# Swapping residues in a minibinder against a twin-arginine translocation pathway signal protein

The target is a bacterial protein annotated as "twin-arginine translocation pathway signal".

Target sequence: MTNRRDFLKKSIFLGTGLLVSPSELFSYRLPVDRTIKLYNTHTGEHLKATYWAKDHFVFSEIDRLNHFLRDYRTGDIKKFDVKLFDLLYAIQLIRDTNKPFQVLSGYRSPKTNEMLRKKTEGVAKNSFHLKAKAIDINLPGTELGDLKKLSMFLKRGGVGYYPKSGFMHIDTGPIRYWHKG

Starting binder: DEEEERIRKEFNVDFQPLLEGSEDPEFVAWMKAHEEMLQQLFADGTTIQRVHNVAYTLFQSDLLDRQ

This is the structural model for those sequences.
Amino acid sequence: MTNRRDFLKKSIFLGTGLLVSPSELFSYRLPVDRTIKLYNTHTGEHLKATYWAKDHFVFSEIDRLNHFLRDYRTGDIKKFDVKLFDLLYAIQLIRDTNKPFQVLSGYRSPKTNEMLRKKTEGVAKNSFHLKAKAIDINLPGTELGDLKKLSMFLKRGGVGYYPKSGFMHIDTGPIRYWHKG
Amino acid sequence: DEEEERIRKEFNVDFQPLLEGSEDPEFVAWMKAHEEMLQQLFADGTTIQRVHNVAYTLFQSDLLDRQ
């Protein structure tokens, strides 16, 4: 191809202006960065992390996410399931938003989880927050019920709906749904 | 202008260009198996880039589950 106009002449037109070259169809792959934006409601921290670049996870950015999502009560850090980041990225992109997820809880150390179990009815002894596979969030500009429905539709793990507290639990464990409040 | 945007959104949910453009037969098979889900996720319209980004991310996430 010698220029953009020659490329367009060789491309398949779909009536929408979307162009895909027939000669490149067999190697079609769009390298994409995956970026998620988070705000921690307890620490006031903001994070914009590009944790996937081109064809690999960016471990320094993963480290930033793991630190951001640490147990803010104890300082304990645990490596998160990267599938949770991919799920957040997908939700953010489907919602077409530049607003950060509001994060209420990430990793919960055993000490923190046990304290919450004694204080709060319904906190699980074997919570996926203990395994760094869960996050409690809301998304400004998206009704919490709509966020719940989208998360349930994606079928990527557990979804807990807490409308009185203003958050949704999402995890990468077995598919299950619950409503509290 | 709203009609133009609606037409553009309507055509942007056509996944055929992604299927024809990919050399990865596993991803092509994955997209065919999840076509109805992808149509519903983007029923209000979208760009081919957003469909690709979401689909490929979810596909790769499914590959991680197979390990």
């Amino acid at each position: 191809m010698t220029n953009r106009r020659d490329f367009l002449k060789k491309s398949i037109f779909l009536g929408t202006g979307l162009l895909v070259s027939p000669s490149e169809l067999f190697s079609y792959r769009l390298p994409v960065d995956r970026t998620i934006k988070l705000y921690n409601t307890h620490t006031g921290e903001h994070l914009k992390a590009t944790y996937w670049a081109k064809d690999h996870f960016v471990f320094s950015e993963i480290d930033r996410l793991n630190h951001f999502l640490r147990d803010y009560r104890t300082g304990d850090i645990k490596k998160f399931d990267v599938k949770l980041f991919d799920l957040l990225y997908a939700i953010q992109l489907i919602r077409d938003t530049n607003k950060p997820f509001q994060v209420l809880s990430g990793y919960r150390s055993p000490k923190t989880n046990e304290m919450l179990r004694k204080k709060t009815e319904g906190v699980a002894k074997n919570s996926f927050h203990l395994k760094a596979k869960a996050i409690d969030i809301n998304l400004p500009g998206t009704e919490l019920g709509d966020l719940k429905k989208l998360s349930m539709f994606l079928k990527r793990g557990g979804v807990g709906y807490y409308p009185k507290s203003g958050f949704m639990h999402i995890d990468t464990g077995p598919i299950r749904y619950w409503h509290k409040g | 202008d709203e009609e133009e945007e609606r037409i553009r959104k309507e055509f942007n949910v056509d996944f055929q260009p992604l299927l024809e453009g990919s050399e990865d037969p596993e991803f092509v098979a994955w997209m065919k198996a999840h076509e109805e889900m992808l149509q519903q996720l983007f029923a209000d319209g979208t760009t081919i880039q957003r469909v690709h980004n979401v689909a490929y991310t979810l596909f790769q996430s499914d590959l991680l589950d197979r390990q």

All structures and binding outcomes here are computed predictions, and none has been measured experimentally.

## Trial 1: L64A

Binder L64, in helix 3, rests against target K83. Swapping it for alanine is predicted to be deleterious, so the starting design remains the baseline.

A64 makes no lasting contact. The binder shifts, reaching target Y28 but losing the contact between its own H52 and target L30. Leucine's bulk probably helps seat this end of the helix.

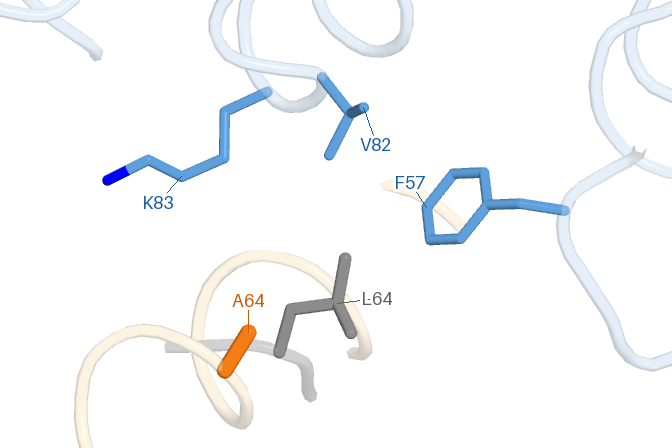
L64A, with the old side chain in gray, the new one in orange, and target F57, V82 and K83 in blue. Dashes in these pictures mark polar contacts in a single prediction; the text follows the consensus of the predictions, so the two can differ.

## Trial 2: Q49A

Q49, in binder helix 3, lies against target L30. With alanine there, predicted binding is essentially unchanged, and the baseline stays.

The L30 contact disappears, as does a hydrogen bond from binder R50 to the backbone of target L93. Neither seems essential.

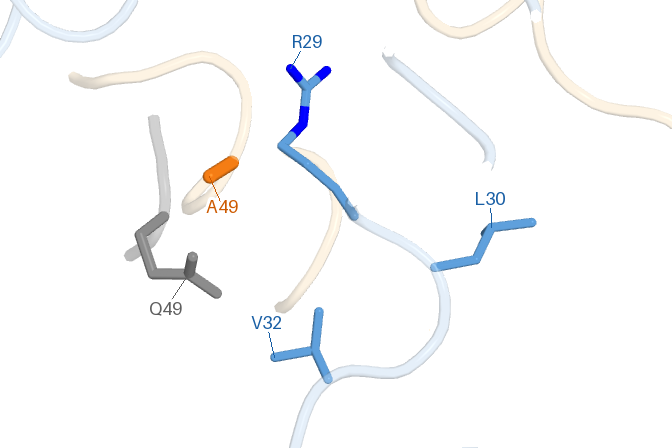
Q49A beside target R29, L30 and V32.

## Trial 3: E20Q

This swap removes a negative charge from binder helix 1, where E20 has no regular partner on the target. It is predicted to be neutral and is not kept.

Q20 finds no partner either, which may explain the indifference.

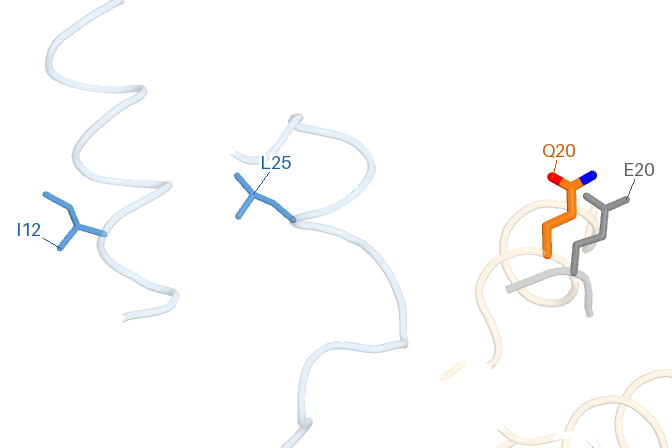
E20Q with target I12 and L25.

## Trial 4: R50A

Binder R50, in helix 3, touches target L93 and D96 and hydrogen-bonds to the L93 backbone. The alanine variant is expected to be a stronger binder and becomes the baseline.

A50 only grazes L93, and the binder adopts a different pose. Perhaps the long, charged arginine, despite its hydrogen bond, obstructs a better fit against this largely nonpolar patch.

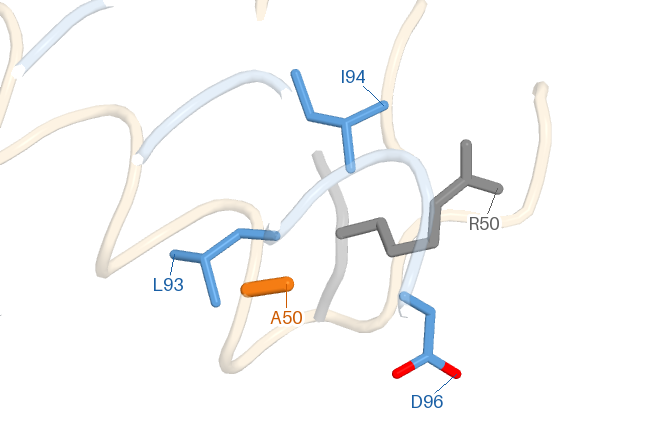
R50A near target L93, I94 and D96.

## Trial 5: F11V and D14E

In the current pose, binder helix 1 sets F11 against target I12, while D14 brushes target T16 and G17. Together, the swaps are predicted to be neutral, and neither is carried forward.

Neither V11 nor E14 holds a contact, suggesting that the old interactions contribute little, although opposing effects could cancel.

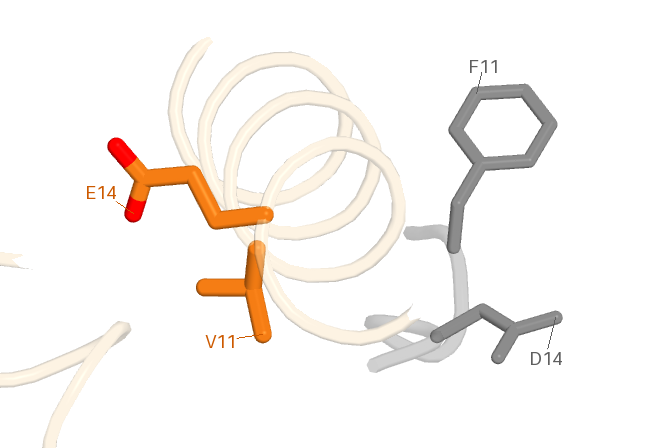
F11V and D14E, with the old binder overlaid on the new pose and no target residue close enough to draw.

## Trial 6: L58F and Q60H

Both sites are in binder helix 3. L58 leans on target R156 and hydrogen-bonds to it through the backbone. Q60 hydrogen-bonds to target R34 and touches target W52. Predicted binding is sharply reduced, so the baseline stands.

F58 contacts target L87, A90, L154 and R156, while H60 keeps glutamine's partners and adds target F57. These added contacts do not explain the loss. The phenyl ring may be too bulky for its site, but this trial cannot separate the swaps.

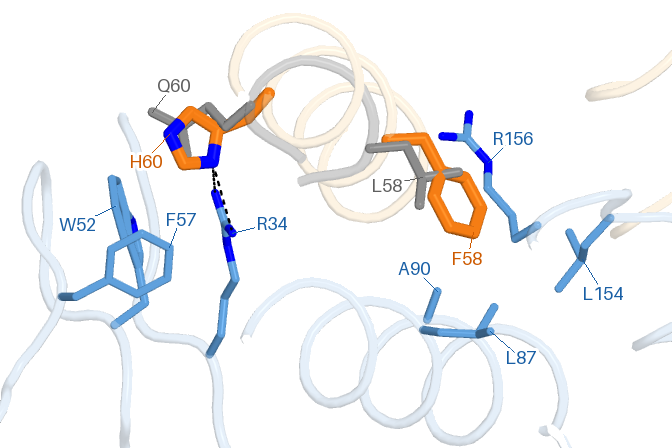
L58F and Q60H among target R34, W52, F57, L87, A90, L154 and R156.

## Trial 7: P17K and F42Q

Binder P17, in helix 1, lightly touches target T16, and F42, in helix 2, has no persistent contact in this baseline. The pair is predicted to be beneficial, and both swaps join R50A in the baseline.

K17 lies against target Y28, while Q42 remains unengaged. Lysine's long side chain suits an aromatic face, and removing proline may steady the helix, but neither swap can be credited alone.

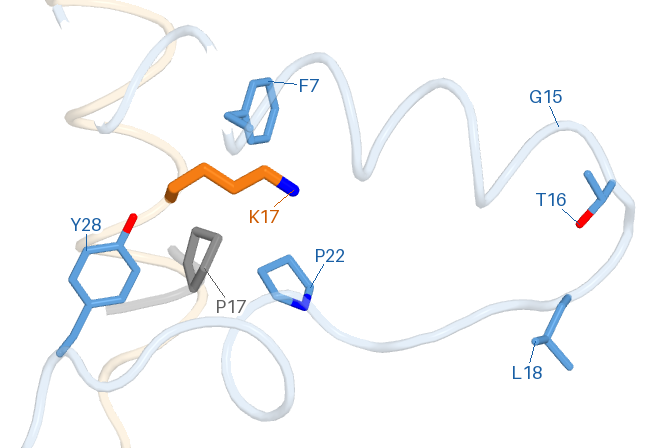
P17K with target F7, G15, T16, L18, P22 and Y28.

## Trial 8: L58D

Here aspartate replaces the binder leucine that rests on target R156 and makes a backbone hydrogen bond to it. The result is expected to be a much weaker binder and is discarded.

D58 forms a salt bridge with R156, but binder D62 loses its own. Binder T57 and D65 also lose their packing against target Y89 and K83, respectively, while binder T46 settles against target I94. A charge beside nonpolar target A90 and L154 is probably costly to strip of water and may unsettle helix 3.

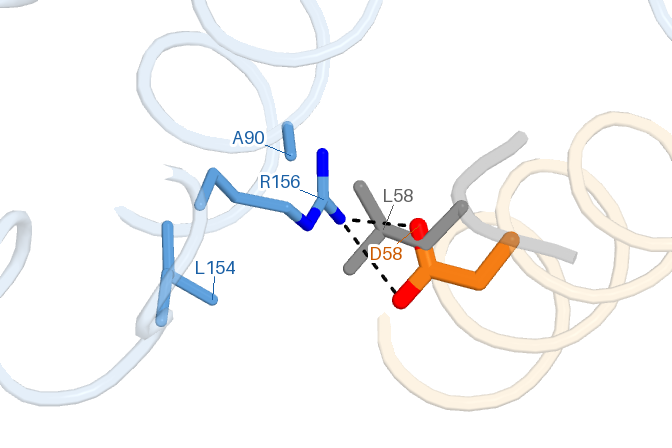
L58D beside target A90, L154 and R156.

## Trial 9: L18I and T46V

Binder L18, in helix 1, contacts target Y28, and the binder's loop residue T46 skims target I94. Predicted binding is about the same, so neither swap is kept.

I18 and V46 reproduce those contacts, probably because each is close in size to the residue it replaces.

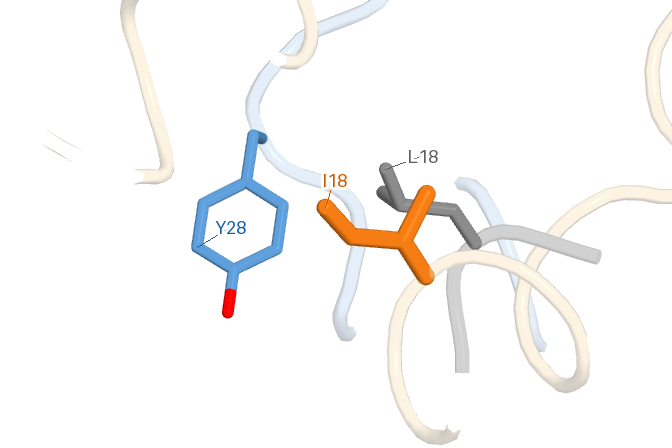
L18I next to target Y28.

## Trial 10: Q60E

Binder Q60 hydrogen-bonds to target R34 and sits against target W52. Glutamate is predicted to be neutral here, leaving the baseline as it is.

E60 forms salt bridges with target R5 and R34 but leaves W52, and binder L18 parts from target Y28. The electrostatic gain may simply offset the lost packing.

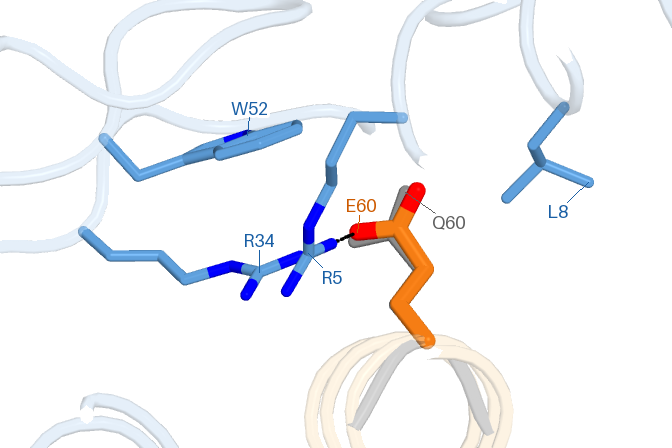
Q60E with target R5, L8, R34 and W52, the old binder overlaid on the new pose.

## Trial 11: E10A

E10, in binder helix 1, forms a salt bridge with target R4. Trimming it to alanine leaves predicted binding effectively unchanged, and the baseline retains E10.

A10 has no stable contact. The bridge seems dispensable, as is common for ion pairs that compete with water.

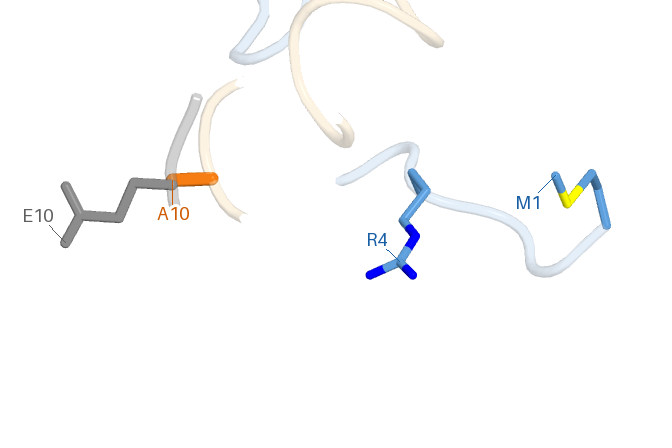
E10A near target M1 and R4.

## Trial 12: D62Q

Binder D62, in helix 3, pairs its charge with target R156. The swap to glutamine is predicted to be neutral and is not adopted.

Q62 only brushes R156. Binder L58 loses its backbone hydrogen bond to that arginine, and binder L18 leaves target Y28. A new hydrogen bond between binder S61 and target D86 may compensate.

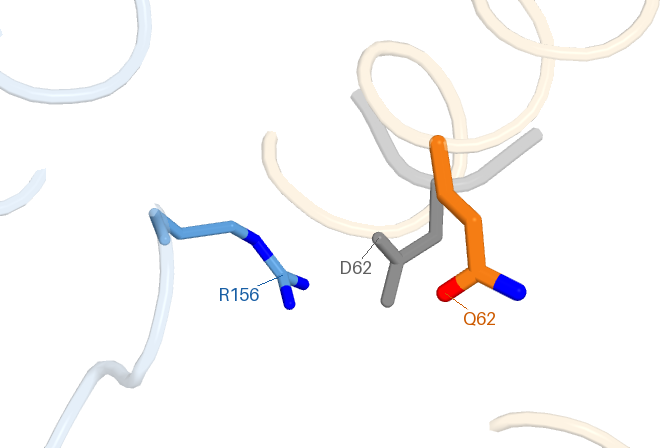
D62Q beside target R156.

## Trial 13: E23Q and Q60N

Binder E23 sits in a loop, currently without a target partner, while Q60 engages target R34 and W52. This variant is expected to bind about as well as the baseline, which stays.

Q23 is also unengaged, and the shorter N60 scarcely reaches R34 and W52. Close contact at position 60 appears optional.

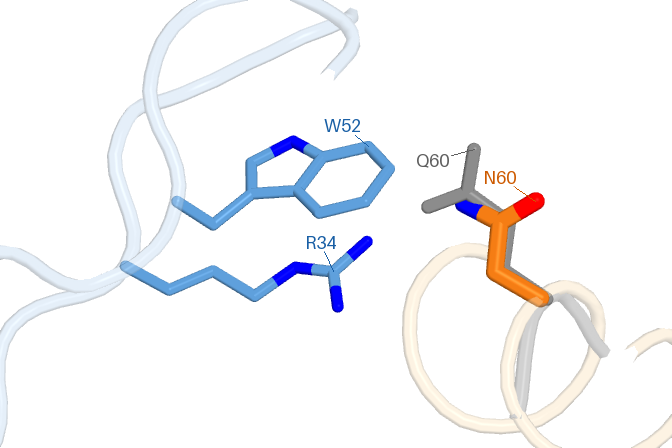
Q60N with target R34 and W52.

## Trial 14: Q60H

Histidine alone now replaces binder Q60, the neighbor of target R34 and W52. Predicted binding is unchanged, and the baseline keeps glutamine.

H60 preserves the R34 hydrogen bond and touches target W52 and F57. Elsewhere, binder S61 hydrogen-bonds to target D86, and binder L18 moves from target Y28 to F26. This tolerance points to L58F as the likely problem in trial 6, although the baselines differ.

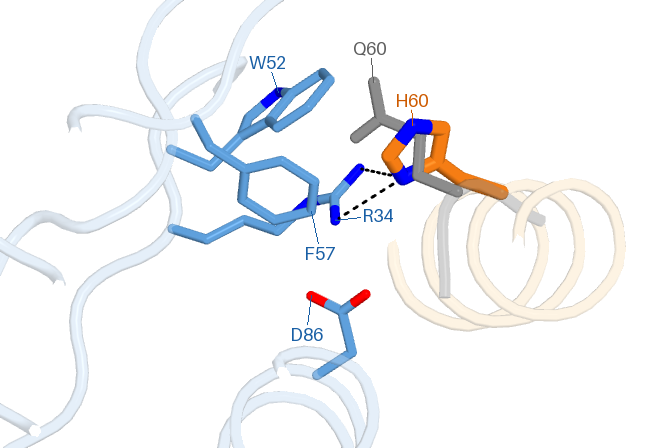
Q60H among target R34, W52, F57 and D86.

## Trial 15: D62N

This swap keeps the shape of binder D62 but removes the charge that pairs with target R156. It is predicted to be neutral and is not carried forward.

N62 hydrogen-bonds to R156, and binder S61 again bonds to target D86. Together with D62Q, this suggests that position 62 needs no charge.

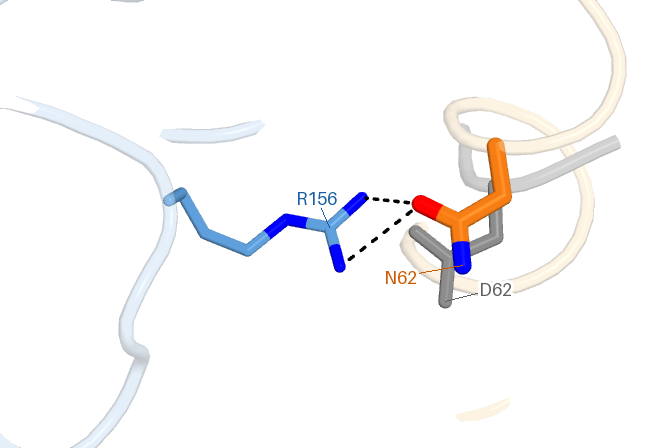
D62N next to target R156.

## Trial 16: D14E and Q42Y

Neither D14 in binder helix 1 nor Q42 in helix 2 consistently touches the target in the baseline. With both swapped, predicted binding is improved, and the pair is kept.

E14 grazes target Y28, Y42 has no lasting contact, and the pose shifts, so the contacts offer little explanation. Glutamate favors helices more than aspartate does, which might help. However, D14E also belongs to the neutral pair in trial 5, and neither swap is tested alone.

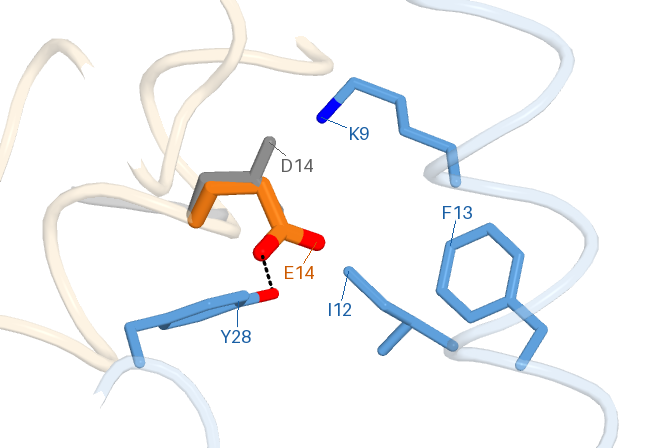
D14E with target K9, I12, F13 and Y28, the old binder overlaid on the new pose.

## The resulting design: D14E, P17K, F42Y and R50A

The best design comes from trial 16 and is expected to be a far stronger binder than the starting one. Its interface is modelled with confidence.

Final binder: DEEEERIRKEFNVEFQKLLEGSEDPEFVAWMKAHEEMLQQLYADGTTIQAVHNVAYTLFQSDLLDRQ

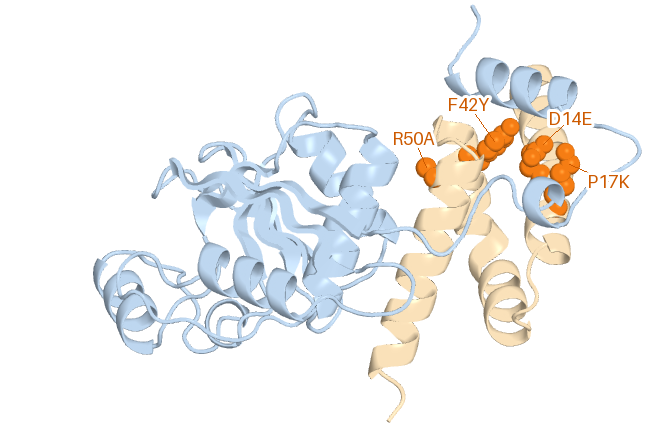
The final complex, with the target in pale blue, the binder in pale orange, and side chains that differ from the start as orange spheres.

## What this target wants from a binder

The predictions favor a largely nonpolar interface built around binder helix 3. Its V54 meets target A90, L93 and I94, and its T57 meets target R34, D86 and Y89. From helix 2, binder M37, Q40 and L41 cover target F153, with L41 also reaching I94. Binder L18, H52 and Y56 cover the patch formed by target Y28 and L30. Of these binder positions, only 18 is varied, so the case for the others rests on modelled contacts.

The swaps support leucine at binder position 58, against target R156, and at position 64, which ends up against target F57. The polar positions nearby are more forgiving: binder position 60 accepts Q, E, H or N, and position 62 accepts D, N or Q. Binder D65 forms a salt bridge with target K83, though its importance is untested.

The predictions also favor alanine over arginine at binder position 50. Binder E14, K17 and Y42 are worth keeping, with the caveat that each arrives in a paired swap and none is a main contact in the final model.

For predicted binding, avoid aspartate and probably a bulky aromatic at position 58, and avoid trimming position 64 to alanine. Be wary of trading packing for salt bridges, since neither L58D nor Q60E brings a predicted gain.